User: How can a nanobody grip a site where exposed hydrophobic side chains lie among charged groups and strand backbone? The target is a DUF493 domain-containing protein from Phycisphaerae.

Target: MNNEMSSARPNFEYPCAWGYSLIAGQESHIHLAIRQTFGQHPVQIGELRKSSGGRWCAVNVDTTVTDESQRKSFLETLRKCVGIRYVL

Starting nanobody: QVQLAESGGGLVQAGGSLRLSCAASGRDAERLNMGWFRQAPGKERDFVAGIRWNGKITYYADSVKGRFTITRDNYKNTLYLQMDSLKPEDTAVYYCKGIYFDEDSGRVVDVWGQGTLVTVSS

Co-folded model of the target and the binder:
Amino acid sequence: MNNEMSSARPNFEYPCAWGYSLIAGQESHIHLAIRQTFGQHPVQIGELRKSSGGRWCAVNVDTTVTDESQRKSFLETLRKCVGIRYVL
Amino acid sequence: QVQLAESGGGLVQAGGSLRLSCAASGRDAERLNMGWFRQAPGKERDFVAGIRWNGKITYYADSVKGRFTITRDNYKNTLYLQMDSLKPEDTAVYYCKGIYFDEDSGRVVDVWGQGTLVTVSS
């Protein structure tokens, strides 16, 4: 998905702090996606929030990534998880 | 829908400094991923600097690293770009960009400001 700042060429120095914002229609899908993607990799999971209409759930996941490959692999895996609408 | 408004552009001599502001307003304005882009005459719009919505992660194009600093005031929902050691090649229209999840449409959307001109004279 093209949720990144397109045409950007960022230079991150690894290891670094990173974060993912997950959006889904069901809370259970967010929890499953986090378990499937991070396993035992340390994460801090923020407060789950619901849209005013109740149709959407969102959560922020903060972690540390060791290199670009891991950062992109986490993103790609999250995007493929069942029920995950967007990863920001 | 979020709206973005840039300010702070102007004419400055090489070696000088400017500070750009981008005020975000509207529902969901506090959850934007934001960044600065610039477009010099005859060129494509290029990335300058970005900051993630949580404020913890900043990143810069190589051409501005060490000279420009992106910051964000989450209370005011305002993005800043401090530009120091300006060079004539920094001359461009600078645009603020936001990316956010719009719960009404159920989609991730891009929003751009109108642009603010920065001219760096030698």

Model: It must cover the greasy patches while giving buried polar groups a partner. All structures here are models, and the outcomes are predictions drawn from them, not measurements. Numbering runs sequentially along each chain, following no antibody scheme.

User: What does Glu30→Tyr do in the binder's CDR1?

Model: Predicted binding is about the same, so the starting sequence remains the working design. Glu30 has no lasting contact, while Tyr30 lies against target Arg49 and hydrogen-bonds to it. Binder Arg31 loses its contact with that arginine, which may cancel the gain.

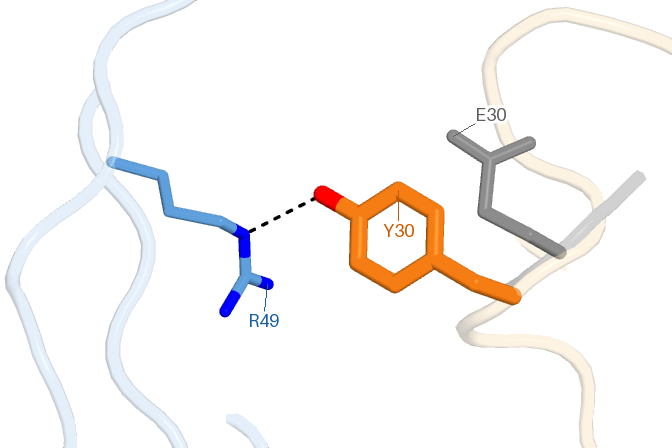
Glu30→Tyr beside target Arg49, with the old side chain gray, the new one orange and target residues blue. In every panel, a dashed line is a polar contact in that particular model; some don't hold up in repeat predictions, and the text doesn't count them.

User: And Trp53→Gly with Arg107→Glu?

Model: This mutant is a better predicted binder and becomes the working design. CDR2 gives up the tryptophan's packing against target Ser21 and Asn60. In CDR3, Arg107 only grazes target Arg85 and Tyr86, whereas Glu107 forms a salt bridge and a hydrogen bond with them, respectively. Matching the charge plausibly helps, though neither edit is tested alone.

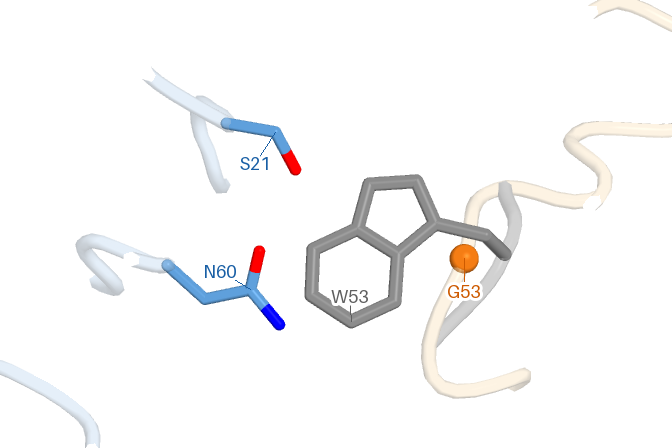
Trp53→Gly beside target Ser21 and Asn60.

User: What about Glu30→Tyr again, with Asn33→Asp?

Model: The pair makes a better predicted binder, and both edits carry forward. Tyr30 rests against target Arg49 and Ala58, Asp33 firms up a faint contact with target Met5, and binder Leu32 gains target Ile23 and Leu88. CDR1 seems better seated, but the changed background prevents crediting Asp33 alone.

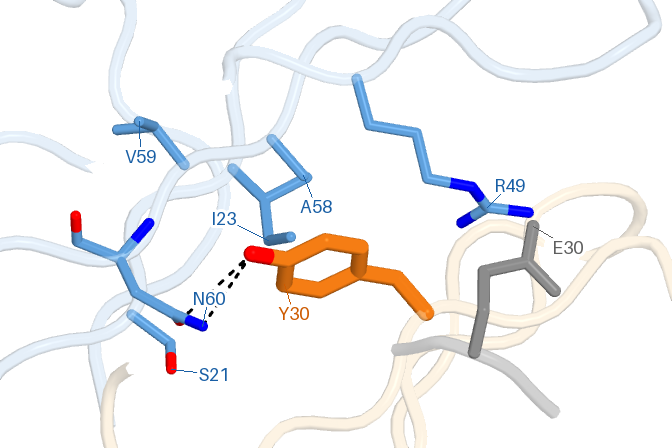
Glu30→Tyr near target Arg49 and Ala58, with the old binder overlaid on the new pose.

User: How does Asn54→Ser fare?

Model: It gives a better predicted binder and is kept. This CDR2 serine preserves the hydrogen bond to target Asp62 and nestles against target Asn60, while binder Lys97 gains a bond to the backbone of target Glu4. A shorter donor may fit this strand more comfortably.

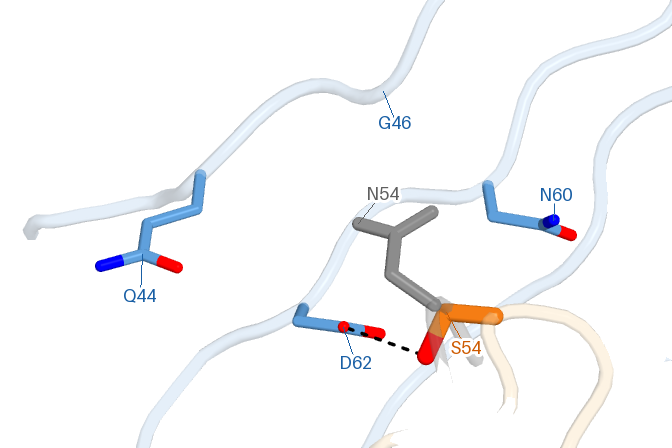
Asn54→Ser beside target Asn60 and Asp62.

User: What happens with Arg31→Lys and Gly53→Leu?

Model: The mutant is a far poorer predicted binder. Arg31 has no stable contact to lose, but the Gly53 backbone hydrogen-bonds to target Asn60. Leucine may disturb that close approach, though the mutant has no reliable pose to inspect.

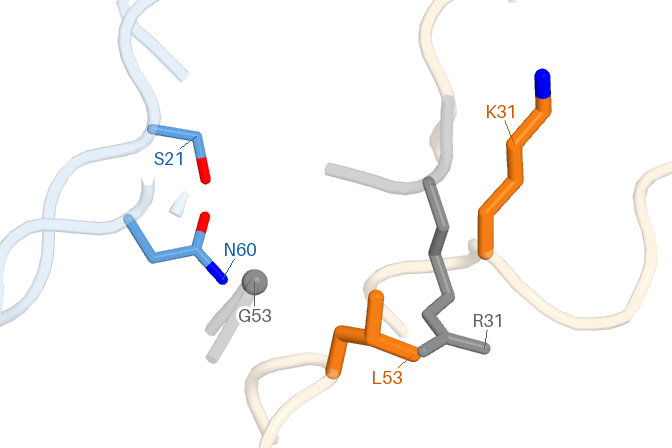
Gly53→Leu and Arg31→Lys with target Ser21 and Asn60.

User: And Leu32→Trp with Tyr59→Phe?

Model: That is a much poorer predicted binder. Leu32 covers target Ile23 and Leu88, while tryptophan, perhaps too large, finds no steady partner. Phe59 retains target Pro10 and Phe12 and adds Arg9, but loses Met5 and Trp18. Either loss of hydrophobic packing could matter.

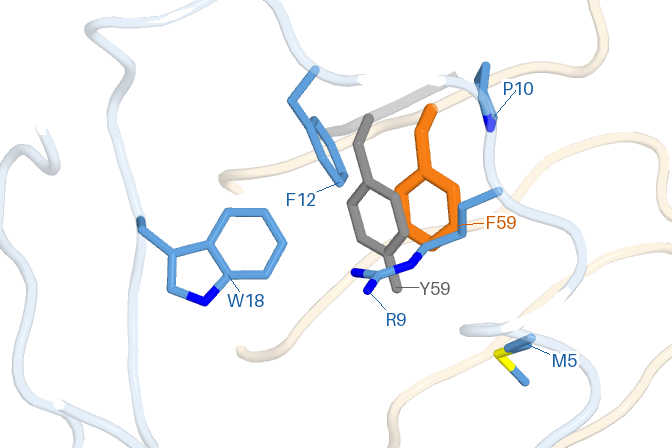
Tyr59→Phe among target Met5, Pro10, Phe12 and Trp18.

User: What about Ser54→Asn with Lys97→Trp?

Model: A far poorer predicted binder results, with no dependable pose. Lys97 in CDR3 normally bonds to the backbone of target Glu4 and lies along Met5, where a rigid indole may not fit. The other edit undoes the favorable serine, so the cost may be shared.

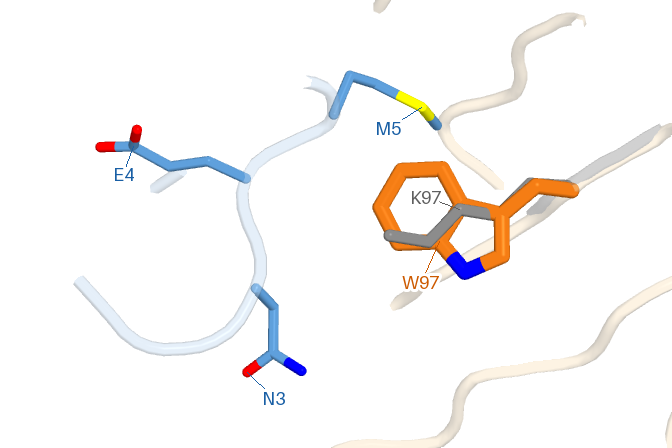
Lys97→Trp near target Glu4 and Met5, with the mutant overlaid on the earlier pose.

User: How do Tyr30→Val and Gly106→Met compare?

Model: They make a poorer predicted binder than the working design. Val30 touches target Ser51 in place of Arg49 and Ala58. Met106 keeps the backbone bond to target Arg85 and reaches target Trp56, but binder Glu107 loses its salt bridge. The new packing apparently cannot compensate.

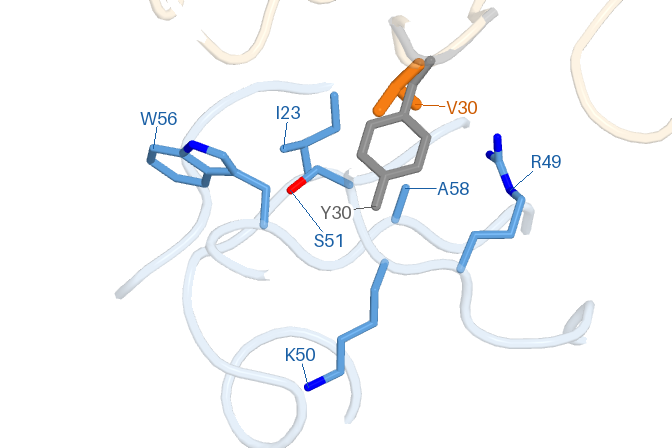
Tyr30→Val near target Arg49, Ser51 and Ala58.

User: And Asp33→Thr with Lys97→Ile?

Model: This is a far poorer predicted binder. Thr33 still meets target Met5 and Leu88, and Ile97 touches target Glu4 and Met5, but it cannot supply lysine's hydrogen bond. The pose shifts, suggesting that one or both original residues help position the target's helix.

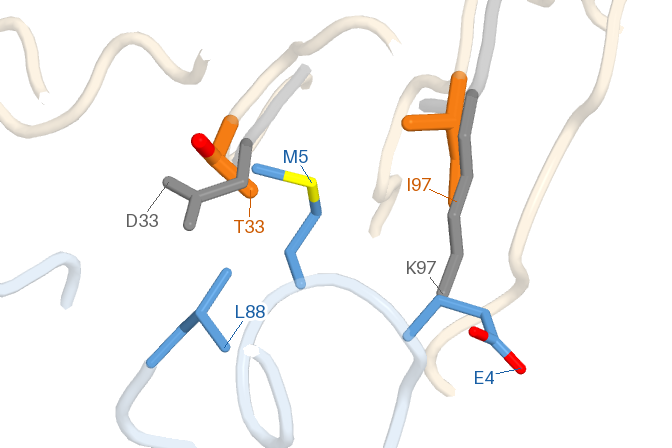
Lys97→Ile and Asp33→Thr with target Glu4, Met5 and Leu88.

User: What do Arg52→Leu and Tyr59→Arg do in CDR2?

Model: They yield a much poorer predicted binder. Leu52 stays against target Trp18 but lacks arginine's donors for the backbone of target Gly19 and Leu88. Arg59 bonds to the backbone of target Ala17 while leaving Met5, Pro10 and Phe12. Both losses probably contribute.

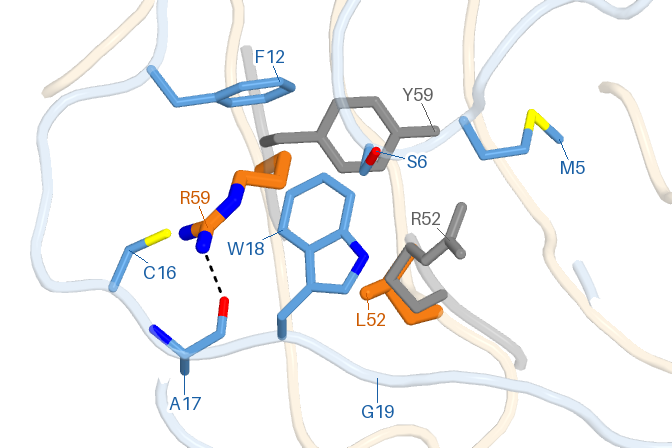
Tyr59→Arg and Arg52→Leu near target Phe12, Ala17, Trp18 and Gly19.

User: What about Ser54→Asp alone?

Model: It makes a far poorer predicted binder. Aspartate hydrogen-bonds to target Asn60 but puts a negative charge beside target Asp62, serine's former partner. Binder Arg52 now pairs with that target aspartate and releases Trp18 and Leu88. Repulsion likely unsettles the loop.

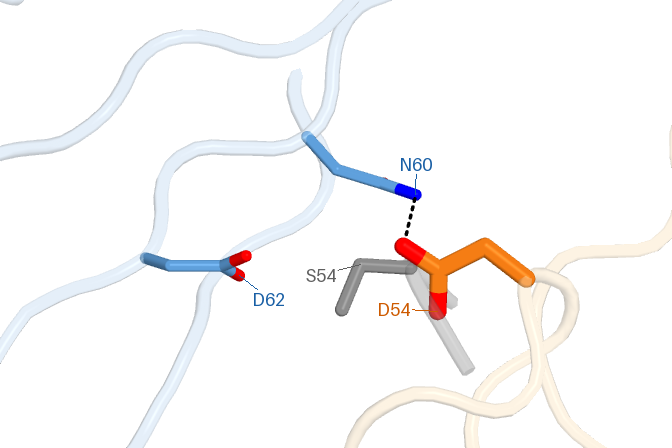
Ser54→Asp beside target Asn60 and Asp62.

User: And Met34→Gln with Lys56→Arg?

Model: This mutant is a better predicted binder and the new working design. Lys56 merely brushes target Gln44 and Asp62, whereas Arg56 hydrogen-bonds to the first and forms a salt bridge with the second. Binder position 34 hardly reaches target Met5 either way, so the broad guanidinium group is the likelier cause, though it is not isolated.

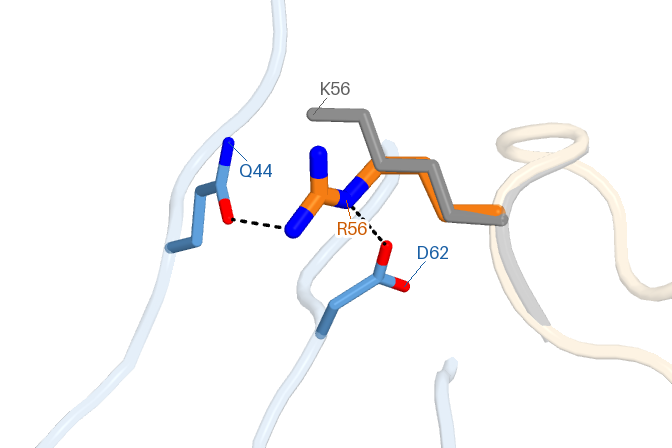
Lys56→Arg beside target Gln44 and Asp62.

User: What follows from Arg52→Trp and Gly106→Ile?

Model: The result is a far poorer predicted binder. Trp52 leans on target Gly19, without arginine's backbone bonds or its packing against target Trp18. Ile106 keeps the backbone bond to target Arg85 and adds one to Tyr86, so suspicion falls mainly on losing Arg52.

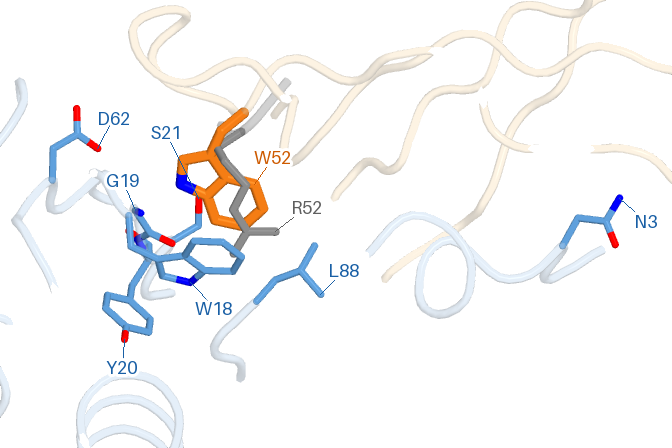
Arg52→Trp among target Trp18, Gly19 and Leu88.

User: How about Asp33→Thr with Val108→Ile?

Model: That mutant is a poorer predicted binder. Position 33 trades target Met5 for Leu88, while Ile108 rests on target Tyr86 just as valine does. Binder Glu103 also loses a salt bridge to target Arg49. The contacts do not single out a cause.

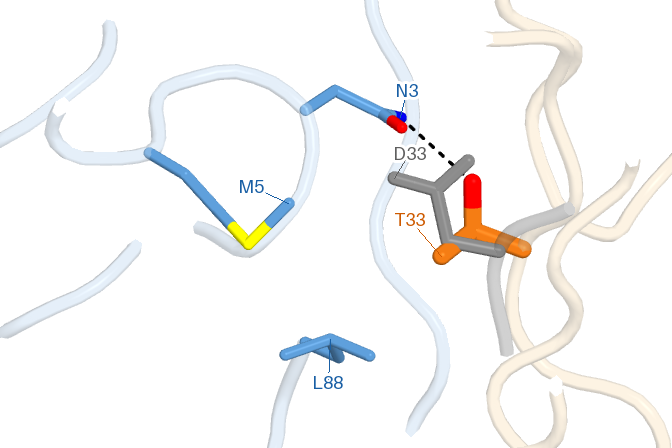
Asp33→Thr near target Met5 and Leu88.

User: And Arg52→Asn with Ser54→Asn?

Model: Together they give a poorer predicted binder. Asn52 bonds to target Asp62, abandoning Trp18 and the Gly19 and Leu88 backbone. Asn54 keeps serine's partners and adds a bond to the backbone of target Asn60. Extra polar contacts seem no substitute for arginine's reach or serine's fit.

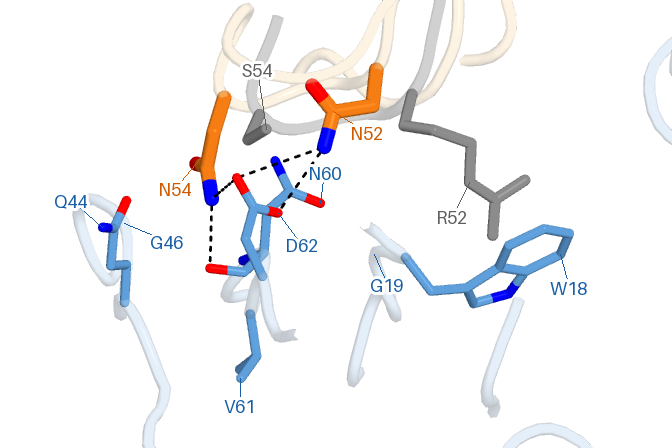
Ser54→Asn and Arg52→Asn near target Trp18, Gly19, Asn60 and Asp62.

User: What do Asp28→Tyr and Gly53→Thr do?

Model: They produce a much poorer predicted binder. Neither residue at binder position 28 holds the target. Thr53 loses glycine's backbone bond to target Asn60, and binder Tyr30 lets go of target Arg49, Ala58 and Asn60. A side chain at 53 may keep both loops from settling.

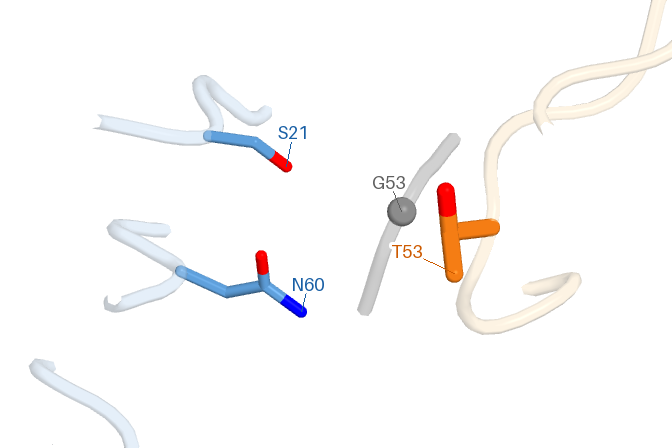
Gly53→Thr beside target Ser21 and Asn60.

User: What about Ser54→Asn with Arg56→Lys?

Model: This double reversion is a far poorer predicted binder. Asn54 makes the same contacts as serine, but Lys56 scarcely reaches target Gln44 and Asp62, and binder Ile57 leaves that aspartate too. This supports a role for Arg56, although serine already outperforms asparagine on its own.

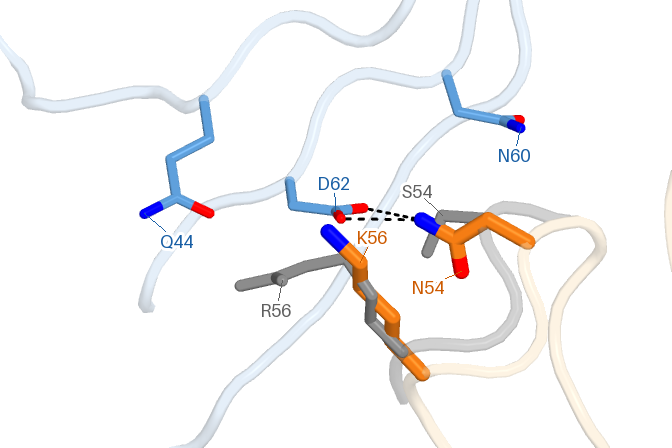
Ser54→Asn and Arg56→Lys with target Gln44, Asn60 and Asp62.

User: And Phe101→Leu with Glu103→Gln in CDR3?

Model: The mutant is a far poorer predicted binder. Leu101 retains target Ile23 and Trp56 but loses Arg85. Neutral Gln103 hydrogen-bonds to target Ser52 and Gly53, giving up the salt bridge to Arg49 and the backbone bond to Trp56. The ring's breadth, the charge or both may matter.

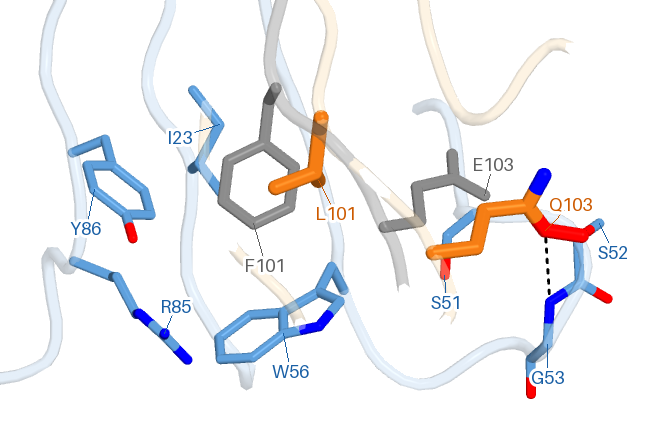
Glu103→Gln and Phe101→Leu near target Ile23, Ser52, Trp56 and Arg85.

User: Which design is best overall?

Model: The working design, carrying Glu30→Tyr, Asn33→Asp, Met34→Gln, Trp53→Gly, Asn54→Ser, Lys56→Arg and Arg107→Glu. It is a far better predicted binder than the start, with a confidently modelled interface.

Final nanobody: QVQLAESGGGLVQAGGSLRLSCAASGRDAYRLDQGWFRQAPGKERDFVAGIRGSGRITYYADSVKGRFTITRDNYKNTLYLQMDSLKPEDTAVYYCKGIYFDEDSGEVVDVWGQGTLVTVSS

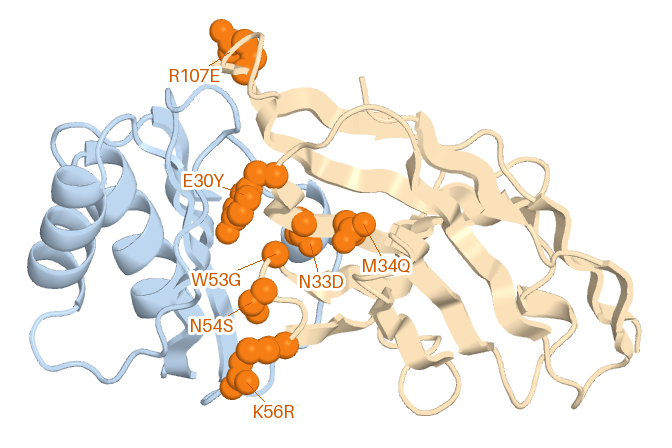
The final complex, with the target pale blue, the binder pale orange and side chains that differ from the start as orange spheres.

User: So what does this target want from a binder?

Model: In CDR2, the predictions favor arginine at 52 to reach target backbone, glycine at 53, and a small neutral donor at 54 with arginine at 56 facing target Asp62. They favor acids at binder positions 103 and 107, opposite target Arg49 and Arg85. Binder Tyr30, Leu32, Tyr59 and Phe101 supply packing, while Asp33 and Lys97 meet the helix around target Met5.

They disfavor an acid at binder position 54, side chains at 53, tryptophan at 32, and hydrophobic replacements for Arg52 or Lys97. The preference at 54 is the firmest because single edits establish it; the rest are inferred from pairs.